# Nanobody side chains at the surface of PqqA binding protein

The target is PqqA binding protein from Gammaproteobacteria.

Target sequence: MNDLLTHELGLNTLLVDAQRVPAFNPMFRLQWEKAQDSYVLLYPEGMIKLNPSAGEILARVDGRQSEADITDALQQAFPEAGSLAGDVHEFMEVACEQNWIRFI

Starting nanobody, numbered sequentially along the chain: QVQLVESGGGLVQAGGSLRLSCAASRYISLLNTMAWFRRAPGKEREFVAAIIGFARTTYYADSVKGRFTISRDHAKNTVSLQMNSLRPEDTAVYYCAIAGAYSDYDDPDAYDYWGQGTRVTVSA

The two are predicted to dock like this:
Amino acid sequence: MNDLLTHELGLNTLLVDAQRVPAFNPMFRLQWEKAQDSYVLLYPEGMIKLNPSAGEILARVDGRQSEADITDALQQAFPEAGSLAGDVHEFMEVACEQNWIRFI
Amino acid sequence: QVQLVESGGGLVQAGGSLRLSCAASRYISLLNTMAWFRRAPGKEREFVAAIIGFARTTYYADSVKGRFTISRDHAKNTVSLQMNSLRPEDTAVYYCAIAGAYSDYDDPDAYDYWGQGTRVTVSA
């Protein structure tokens, strides 16, 4: 069951956490699936079809870019979205809770 | 807990237009999928339109493509459906729905929150 990303965040938490660097846990691989016209996460027991925004965030996860770097890149790529720091932060929390990623 | 309230339904002649609106009771992340589904009498819910993520990528059922436009006002926590060139087969109860980061955008079982629906009747 998917949870909605409705958590409210404080500014200090966002600033401190945004320097963290996400990386995929070894069992998950991000792949573009032409037949699905979407990003998927592959793991030994199956795959997870991602919505386009989850895919755009995870496509920038490389173990080198911080959450802040990823947020900045997304805001430049999607300027009409406005500020994305809170939404990216909440996504990183969910992705970490689901064990898709870890922070280095 | 999120509550969704649809509005804007009513009776309209074929060829006419209506604009549906759906208000959410609290902030909905830009990462969520917001969608419209409909149920005609005696039929299953069917996908109408979705708007997904911060890119606001849109998808439409083939039956409504070119006639309906989904849009989202993030500041107001609302999603809207502009319905033009309405046909009698568009007669249904229209439901607003929200899903998280996973996406089978056209599968009603993928959606976590639903409104009560607003009735649209298109007379011949």

All structures and binding changes described here are computed predictions, not experimental observations.

## The CDR2 tip and the CDR3 backbone

The first candidate makes two replacements, F54S and Y113M, in the starting nanobody, our initial reference. Binder Phe54 lies against target Ser53, Glu56, Ile57, Leu74, Phe78 and Leu84, and its backbone hydrogen-bonds to Ser53. Binder Tyr113 has no consistent contact. The predicted effect is strongly unfavorable for binding, so the reference stays. The variant cannot be placed reliably on the target. Removing a large ring from a mostly hydrophobic patch is the likely cause, although the replacements are not tested separately.

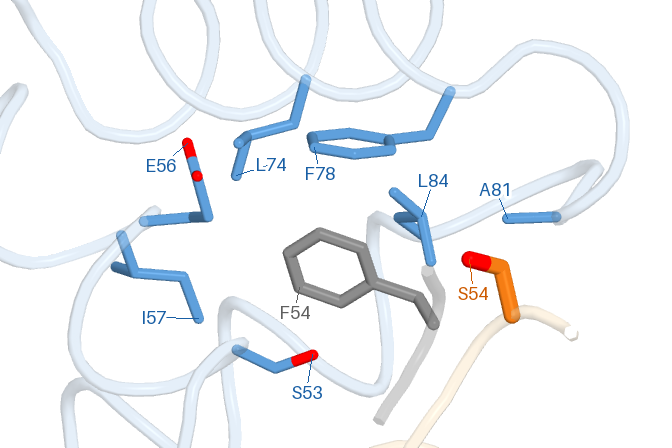
F54S is shown with the variant overlaid on the earlier pose, the old side chain gray, the new one orange, and target Ser53, Glu56, Ile57, Leu74, Phe78 and Leu84 blue. These views use one predicted model apiece and draw its polar contacts as dashes; the text counts only contacts that most of the models share.

Next come A55V and A101P together. Binder Ala55 touches target Phe78, while binder Ala101 touches target Phe91 and shares a backbone-to-backbone hydrogen bond with Asn51. The variant shows far better predicted binding and becomes the reference. Val55 adds contacts with target Pro52 and Ser53, including a hydrogen bond from its backbone to Ser53, and Pro101 keeps the alanine's interactions. The pose shifts, bringing binder Tyr27 against target Asp87 and binder Leu30 against target Leu84 and Asp87. A closer overall fit may explain the gain, but neither replacement can be credited alone.

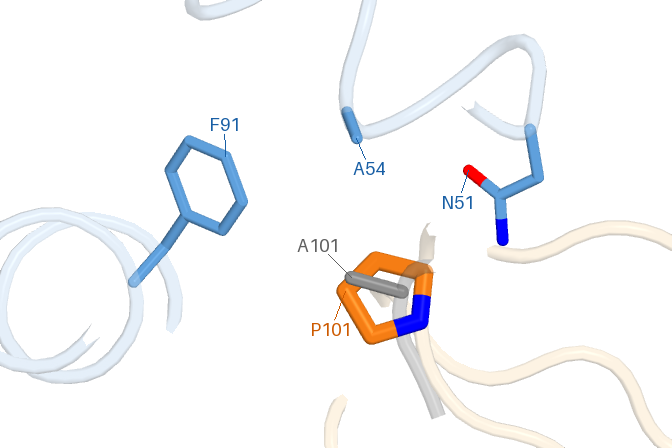
A101P is shown beside target Asn51, Ala54 and Phe91.

P101N replaces the proline that touches target Phe91 and pairs with the Asn51 backbone. The computed verdict is an impaired binder, and Pro101 stays. Asn101 makes no lasting contact. Binder Tyr102 takes over the backbone bond and meets target Ala54 and Phe91, while binder Thr33 loses its hydrogen bond to target Asn51. A polar amide probably suits this nonpolar spot poorly, prompting the loop to rearrange.

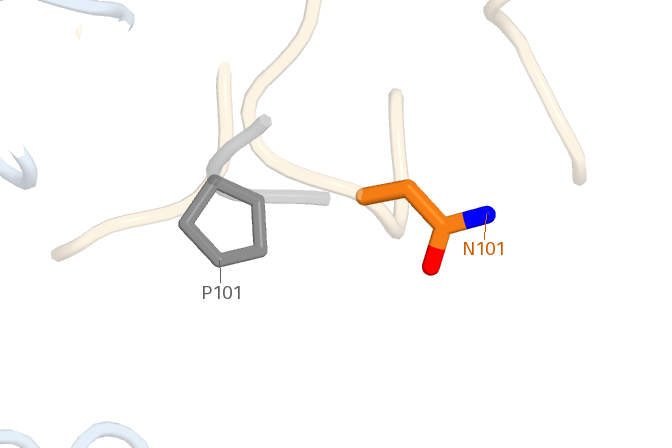
P101N is shown with the old binder overlaid on the new pose and no target residue near enough to draw.

## CDR1 and CDR3 along the target helix and strand

L30K changes a leucine that rests on target Leu84 and Asp87, with its backbone hydrogen-bonded to Asp87. The replacement is predicted to enhance affinity and is carried forward. Lys30 keeps those interactions and adds hydrogen bonds to the backbone of target Ala81 and Ser83, while binder Tyr102 gains contact with target Phe91. Lysine plausibly does two jobs: its hydrocarbon stem packs like leucine, and its amino group reaches carbonyls in the target loop.

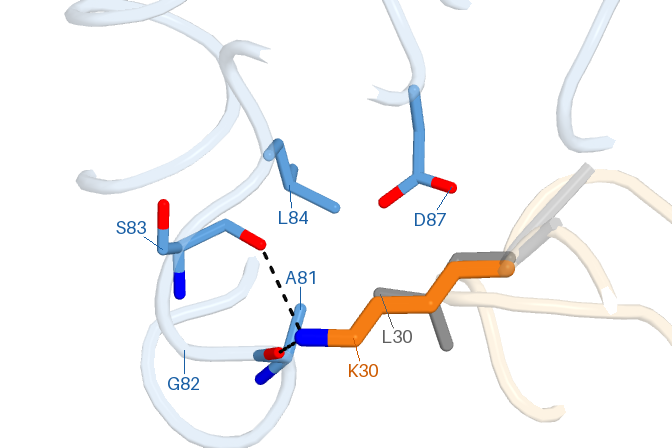
L30K is shown with target Ala81, Gly82, Ser83, Leu84 and Asp87.

Y102E puts an acid in place of a ring that contacts target Leu50, Phe91, Val94 and Trp100. The modelled effect on binding is neutral, and the reference is unchanged. Glu102 retains only the Trp100 contact, which suggests that the ring's other contacts contribute little net benefit.

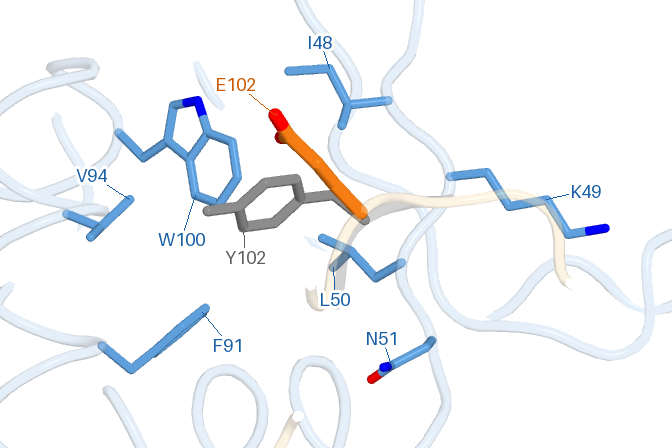
Y102E is shown among target Leu50, Phe91, Val94, Trp100 and their neighbors.

Y102W enlarges the same ring, which faces the same hydrophobic surface. This variant shows essentially unchanged predicted binding, so Tyr102 remains. Trp102 touches target Phe91, Val94 and Trp100 but not Leu50. Extra aromatic area apparently earns nothing here.

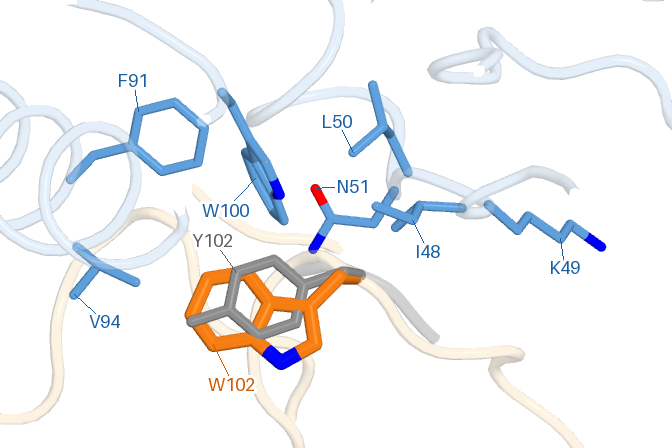
Y102W is shown with target residues including Leu50, Phe91, Val94 and Trp100.

L31V shortens a side chain that meets target Ser53, Ile57, Asp87 and Phe91, at a position whose backbone bonds to Asn51. The prediction is an improved binder, which becomes the reference. Val31 keeps the bond and trades target Ile57 for Ala54. Binder Ser29 loses its hydrogen bond to target Asp87, and binder Tyr102 leaves target Phe91. These contacts do not readily explain the gain, though a compact, beta-branched residue may fit the space more comfortably.

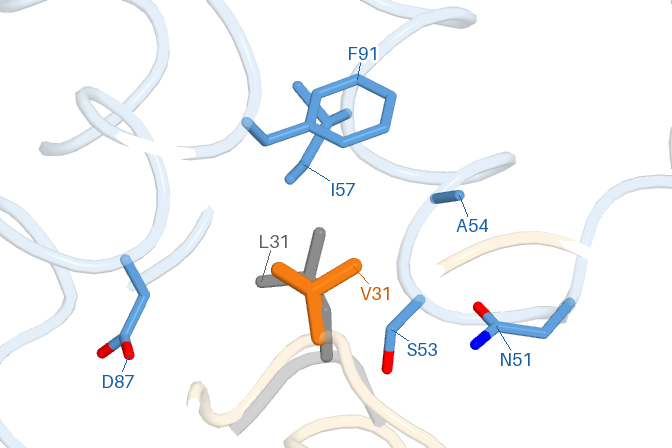
L31V is shown among target Asn51, Ser53, Ala54, Ile57, Asp87 and Phe91.

S103G removes the side chain of a serine that only grazes target Lys49. The replacement is computed to enhance affinity and joins the reference. Gly103 forms a backbone-to-backbone hydrogen bond with Lys49, and binder Val31 now reaches target Ile57. Glycine allows backbone angles that other residues resist, which probably lets CDR3 align with the target strand.

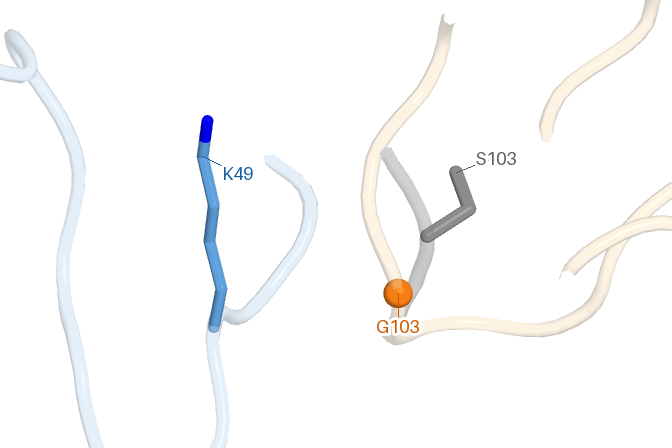
S103G is shown next to target Lys49.

## The hydrophobic patch and the surroundings of target Asn51

F54M and D104E are tried together. Binder Phe54 covers the patch around target Ile57, Leu74, Phe78 and Leu84, and binder Asp104 forms a salt bridge with target Lys49. The predicted effect on binding is neutral, and neither replacement is kept. Met54 covers most of the patch but loses the target Glu56 contact and the bond to Ser53. Glu104 preserves the salt bridge and also leans on Lys49. Binder Pro101 gains target Val94, while binder Lys30 loses target Leu84. Both replacements seem to conserve the essential chemistry, although opposing effects could also cancel.

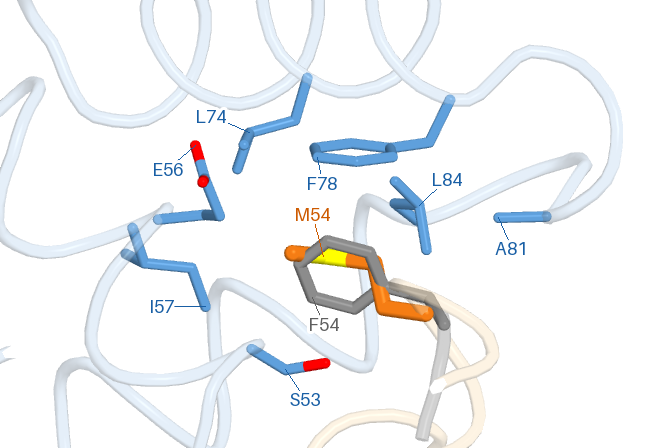
F54M is shown against target Ser53, Glu56, Ile57, Leu74, Phe78 and Leu84.

I52V trims a side chain lying on target Asn51 and Pro52. The variant shows about the same modelled binding, and Ile52 is retained. Val52 touches both residues too, so the extra methyl group appears dispensable.

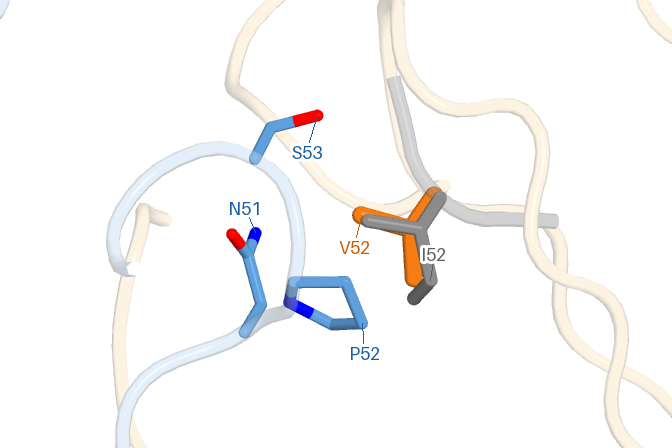
I52V is shown beside target Asn51, Pro52 and Ser53.

P101I returns to the proline that meets target Phe91 and the Asn51 backbone. The computed verdict is an equivalent binder, leaving the reference as it is. Ile101 keeps both interactions and adds target Ala54 and Trp100. The backbone of binder Gly100 gains a bond to target Asn51, while binder Tyr102 loses target Leu50. Since isoleucine serves and asparagine does not, nonpolar character probably matters more than the proline ring.

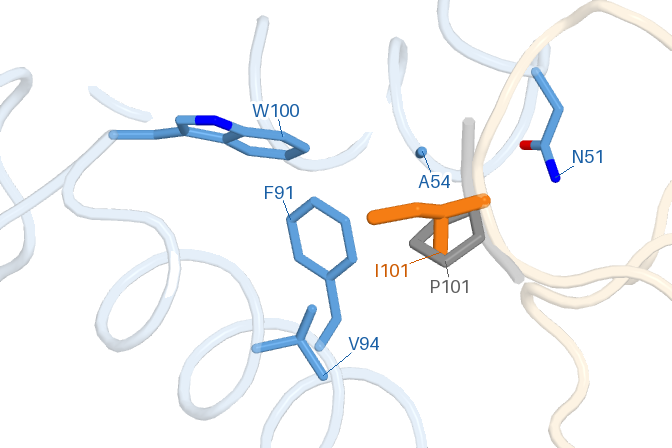
P101I is shown with target Asn51, Ala54, Phe91, Val94 and Trp100.

## CDR1 near target Asp87

K30H replaces the lysine that bonds to the backbone of target Ala81 and Ser83 and lies along Leu84 and Asp87. It is predicted to reduce affinity, so Lys30 stays. His30 preserves most of these interactions and presses against Ala81, but the Ser83 bond disappears. The shorter, stiffer side chain presumably cannot bridge the loop as lysine does.

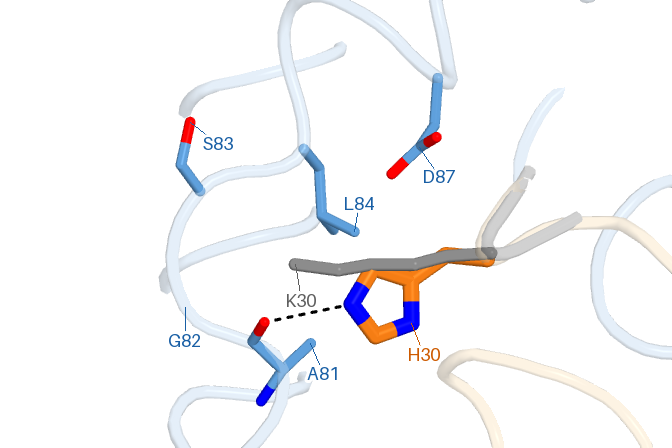
K30H is shown beside target Ala81, Gly82, Ser83, Leu84 and Asp87.

K30L with P101G alters both that lysine and the proline at target Asn51 and Phe91. The modelled effect is strongly unfavorable for binding, and the candidate is set aside. Leu30 lacks the bonds to target Ala81 and Ser83, and Gly101 has no stable contact. As with P101N, binder Tyr102 takes over the Asn51 backbone bond and binder Thr33 loses its own bond to that residue. Tyr102 also exchanges target Ile48 and Leu50 for Ala54 and Phe91. The earlier L30K comparison suggests that leucine accounts for some of the loss, and the missing side chain at 101 may add to it.

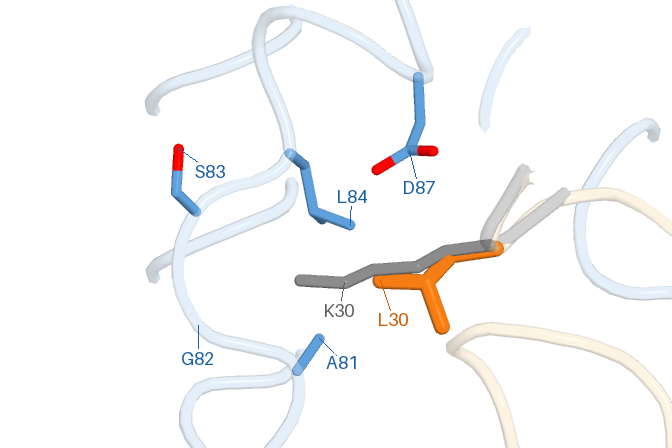
K30L is shown with target Ala81, Gly82, Ser83, Leu84 and Asp87.

S29H and T33N change two small polar residues. Binder Ser29 just brushes target Asp87 and Glu90, and binder Thr33 hydrogen-bonds to target Asn51. The variant shows far poorer predicted binding and is not kept. His29 bonds to Asp87 and touches Glu90, and Asn33 still bonds to Asn51. However, binder Val31 loses target Ile57 and Asp87, and binder Tyr102 loses target Leu50. Larger residues may disturb how the loops sit, but the contacts neither explain so large a drop nor assign it to one replacement.

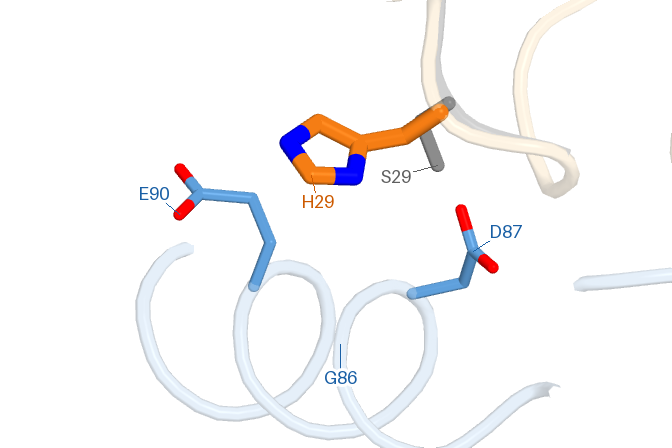
S29H is shown near target Gly86, Asp87 and Glu90.

## The three loops around target Asn51 and Pro52

N32L replaces an asparagine in marginal contact with target Asn51. The prediction is an equivalent binder, and Asn32 stays. Leu32 reaches target Leu4 and Leu5. These lie near the chain's end, where mobility may limit the value of a hydrophobic contact.

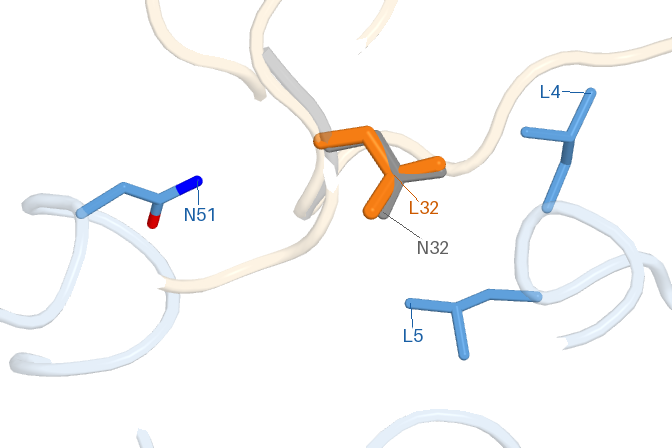
N32L is shown with target Leu4, Leu5 and Asn51.

T57V swaps a hydroxyl for a methyl group on a residue that scarcely reaches target Pro52. It is computed to be affinity-neutral and is not adopted. Val57 settles against Pro52, but the added contact is probably too small to matter.

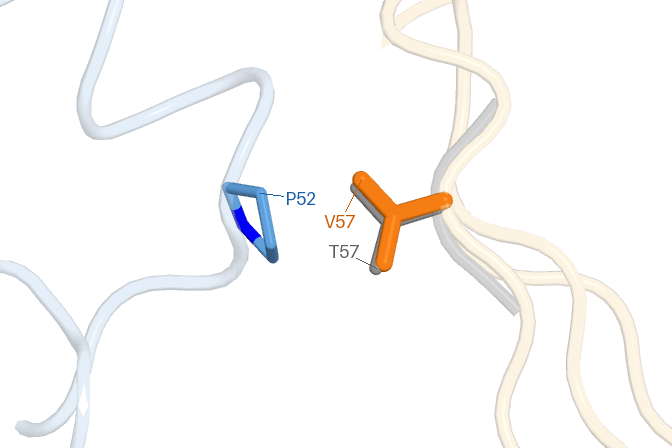
T57V is shown next to target Pro52.

I52S puts a small polar residue where isoleucine touches target Asn51 and Pro52. The predicted effect on binding is neutral, and the reference holds. Ser52 keeps only Pro52, while the backbone of binder Gly53 gains a hydrogen bond to target Ser53. That bond may compensate, or, as valine also suggests, bulk may be unimportant here.

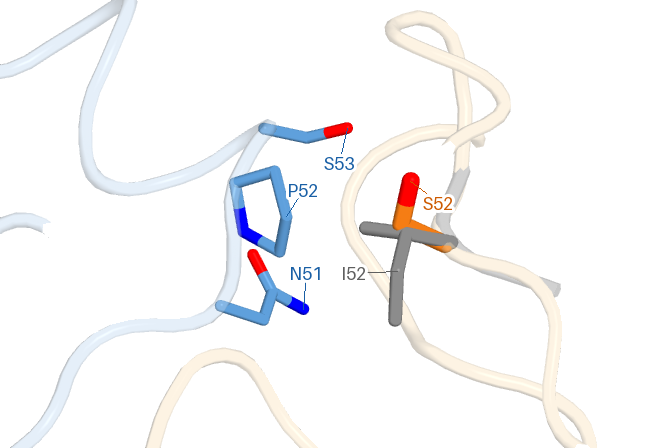
I52S is shown beside target Asn51, Pro52 and Ser53.

V31T introduces a hydroxyl where valine contacts target Ser53, Ala54, Ile57, Asp87 and Phe91. The variant shows little change in modelled binding, so Val31 remains. Thr31 keeps the backbone bond to target Asn51 but packs only against Asp87. Threonine and valine share a small branched shape that leucine lacks, so shape may count for more than the individual contacts.

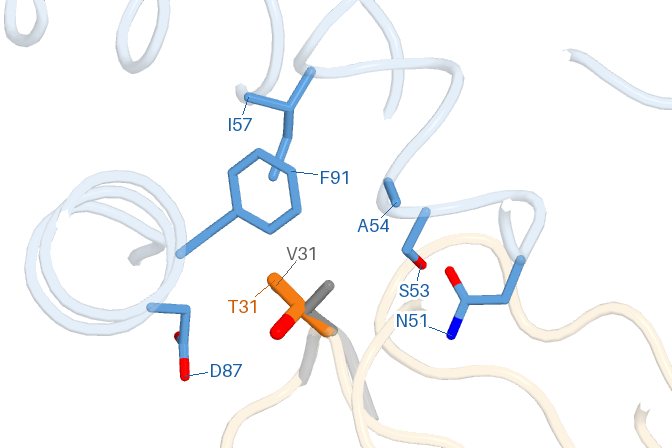
V31T is shown among target Asn51, Ser53, Ala54, Ile57, Asp87 and Phe91.

Y102N replaces a ring that, in the current reference, touches target Ile48, Leu50 and Trp100. The computed verdict is an equivalent binder, and Tyr102 stays. Asn102 retains Ile48 and Trp100, and binder Arg56 gains a hydrogen bond to the backbone of target Glu80. Together with glutamate and tryptophan, this result points to a tolerant position.

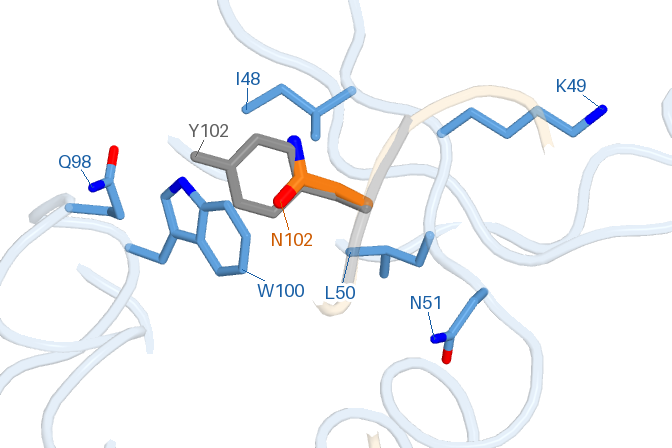
Y102N is shown with target Ile48, Lys49, Leu50, Asn51, Gln98 and Trp100.

## The whole interface

The best design carries L30K, L31V, A55V, A101P and S103G. It has a confidently modelled interface and is predicted to bind far better than the starting nanobody.

Its sequence is: QVQLVESGGGLVQAGGSLRLSCAASRYISKVNTMAWFRRAPGKEREFVAAIIGFVRTTYYADSVKGRFTISRDHAKNTVSLQMNSLRPEDTAVYYCAIAGPYGDYDDPDAYDYWGQGTRVTVSA

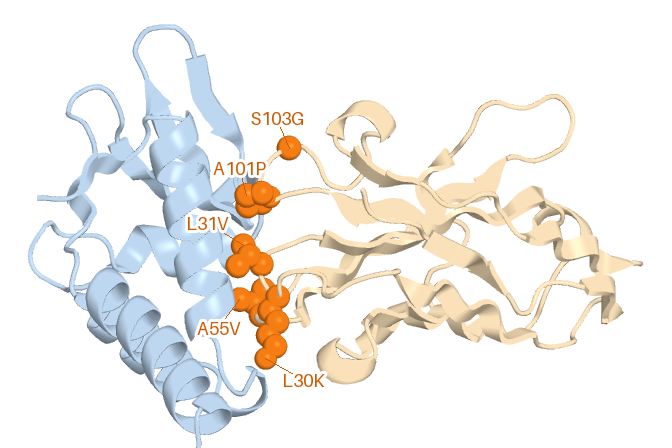
The whole complex is shown with the target pale blue, the binder pale orange, and side chains that differ from the start as orange spheres.

The predictions favor a large hydrophobic residue at binder position 54, phenylalanine or possibly methionine, over target Ile57, Leu74, Phe78 and Leu84. At binder 101 they favor a nonpolar residue, such as proline or isoleucine, that meets target Phe91 while its backbone pairs with Asn51. Valine at binder 55 is favored too, though it was introduced only alongside Pro101.

In CDR1, the predicted preferences are lysine at 30, to reach the target loop's backbone, and a small beta-branched residue at 31. In CDR3, glycine at 103 pairs with the target strand, and either acid at 104 keeps the salt bridge to target Lys49. Binder positions 32, 52, 57 and 102 tolerate the replacements tried, and added contacts there bring no predicted gain.

The predictions argue against leucine or histidine at binder 30, leucine at 31 and asparagine at 101. With less certainty, because the evidence comes from paired replacements, they also disfavor serine at 54, glycine at 101, and enlarging Ser29 and Thr33 together.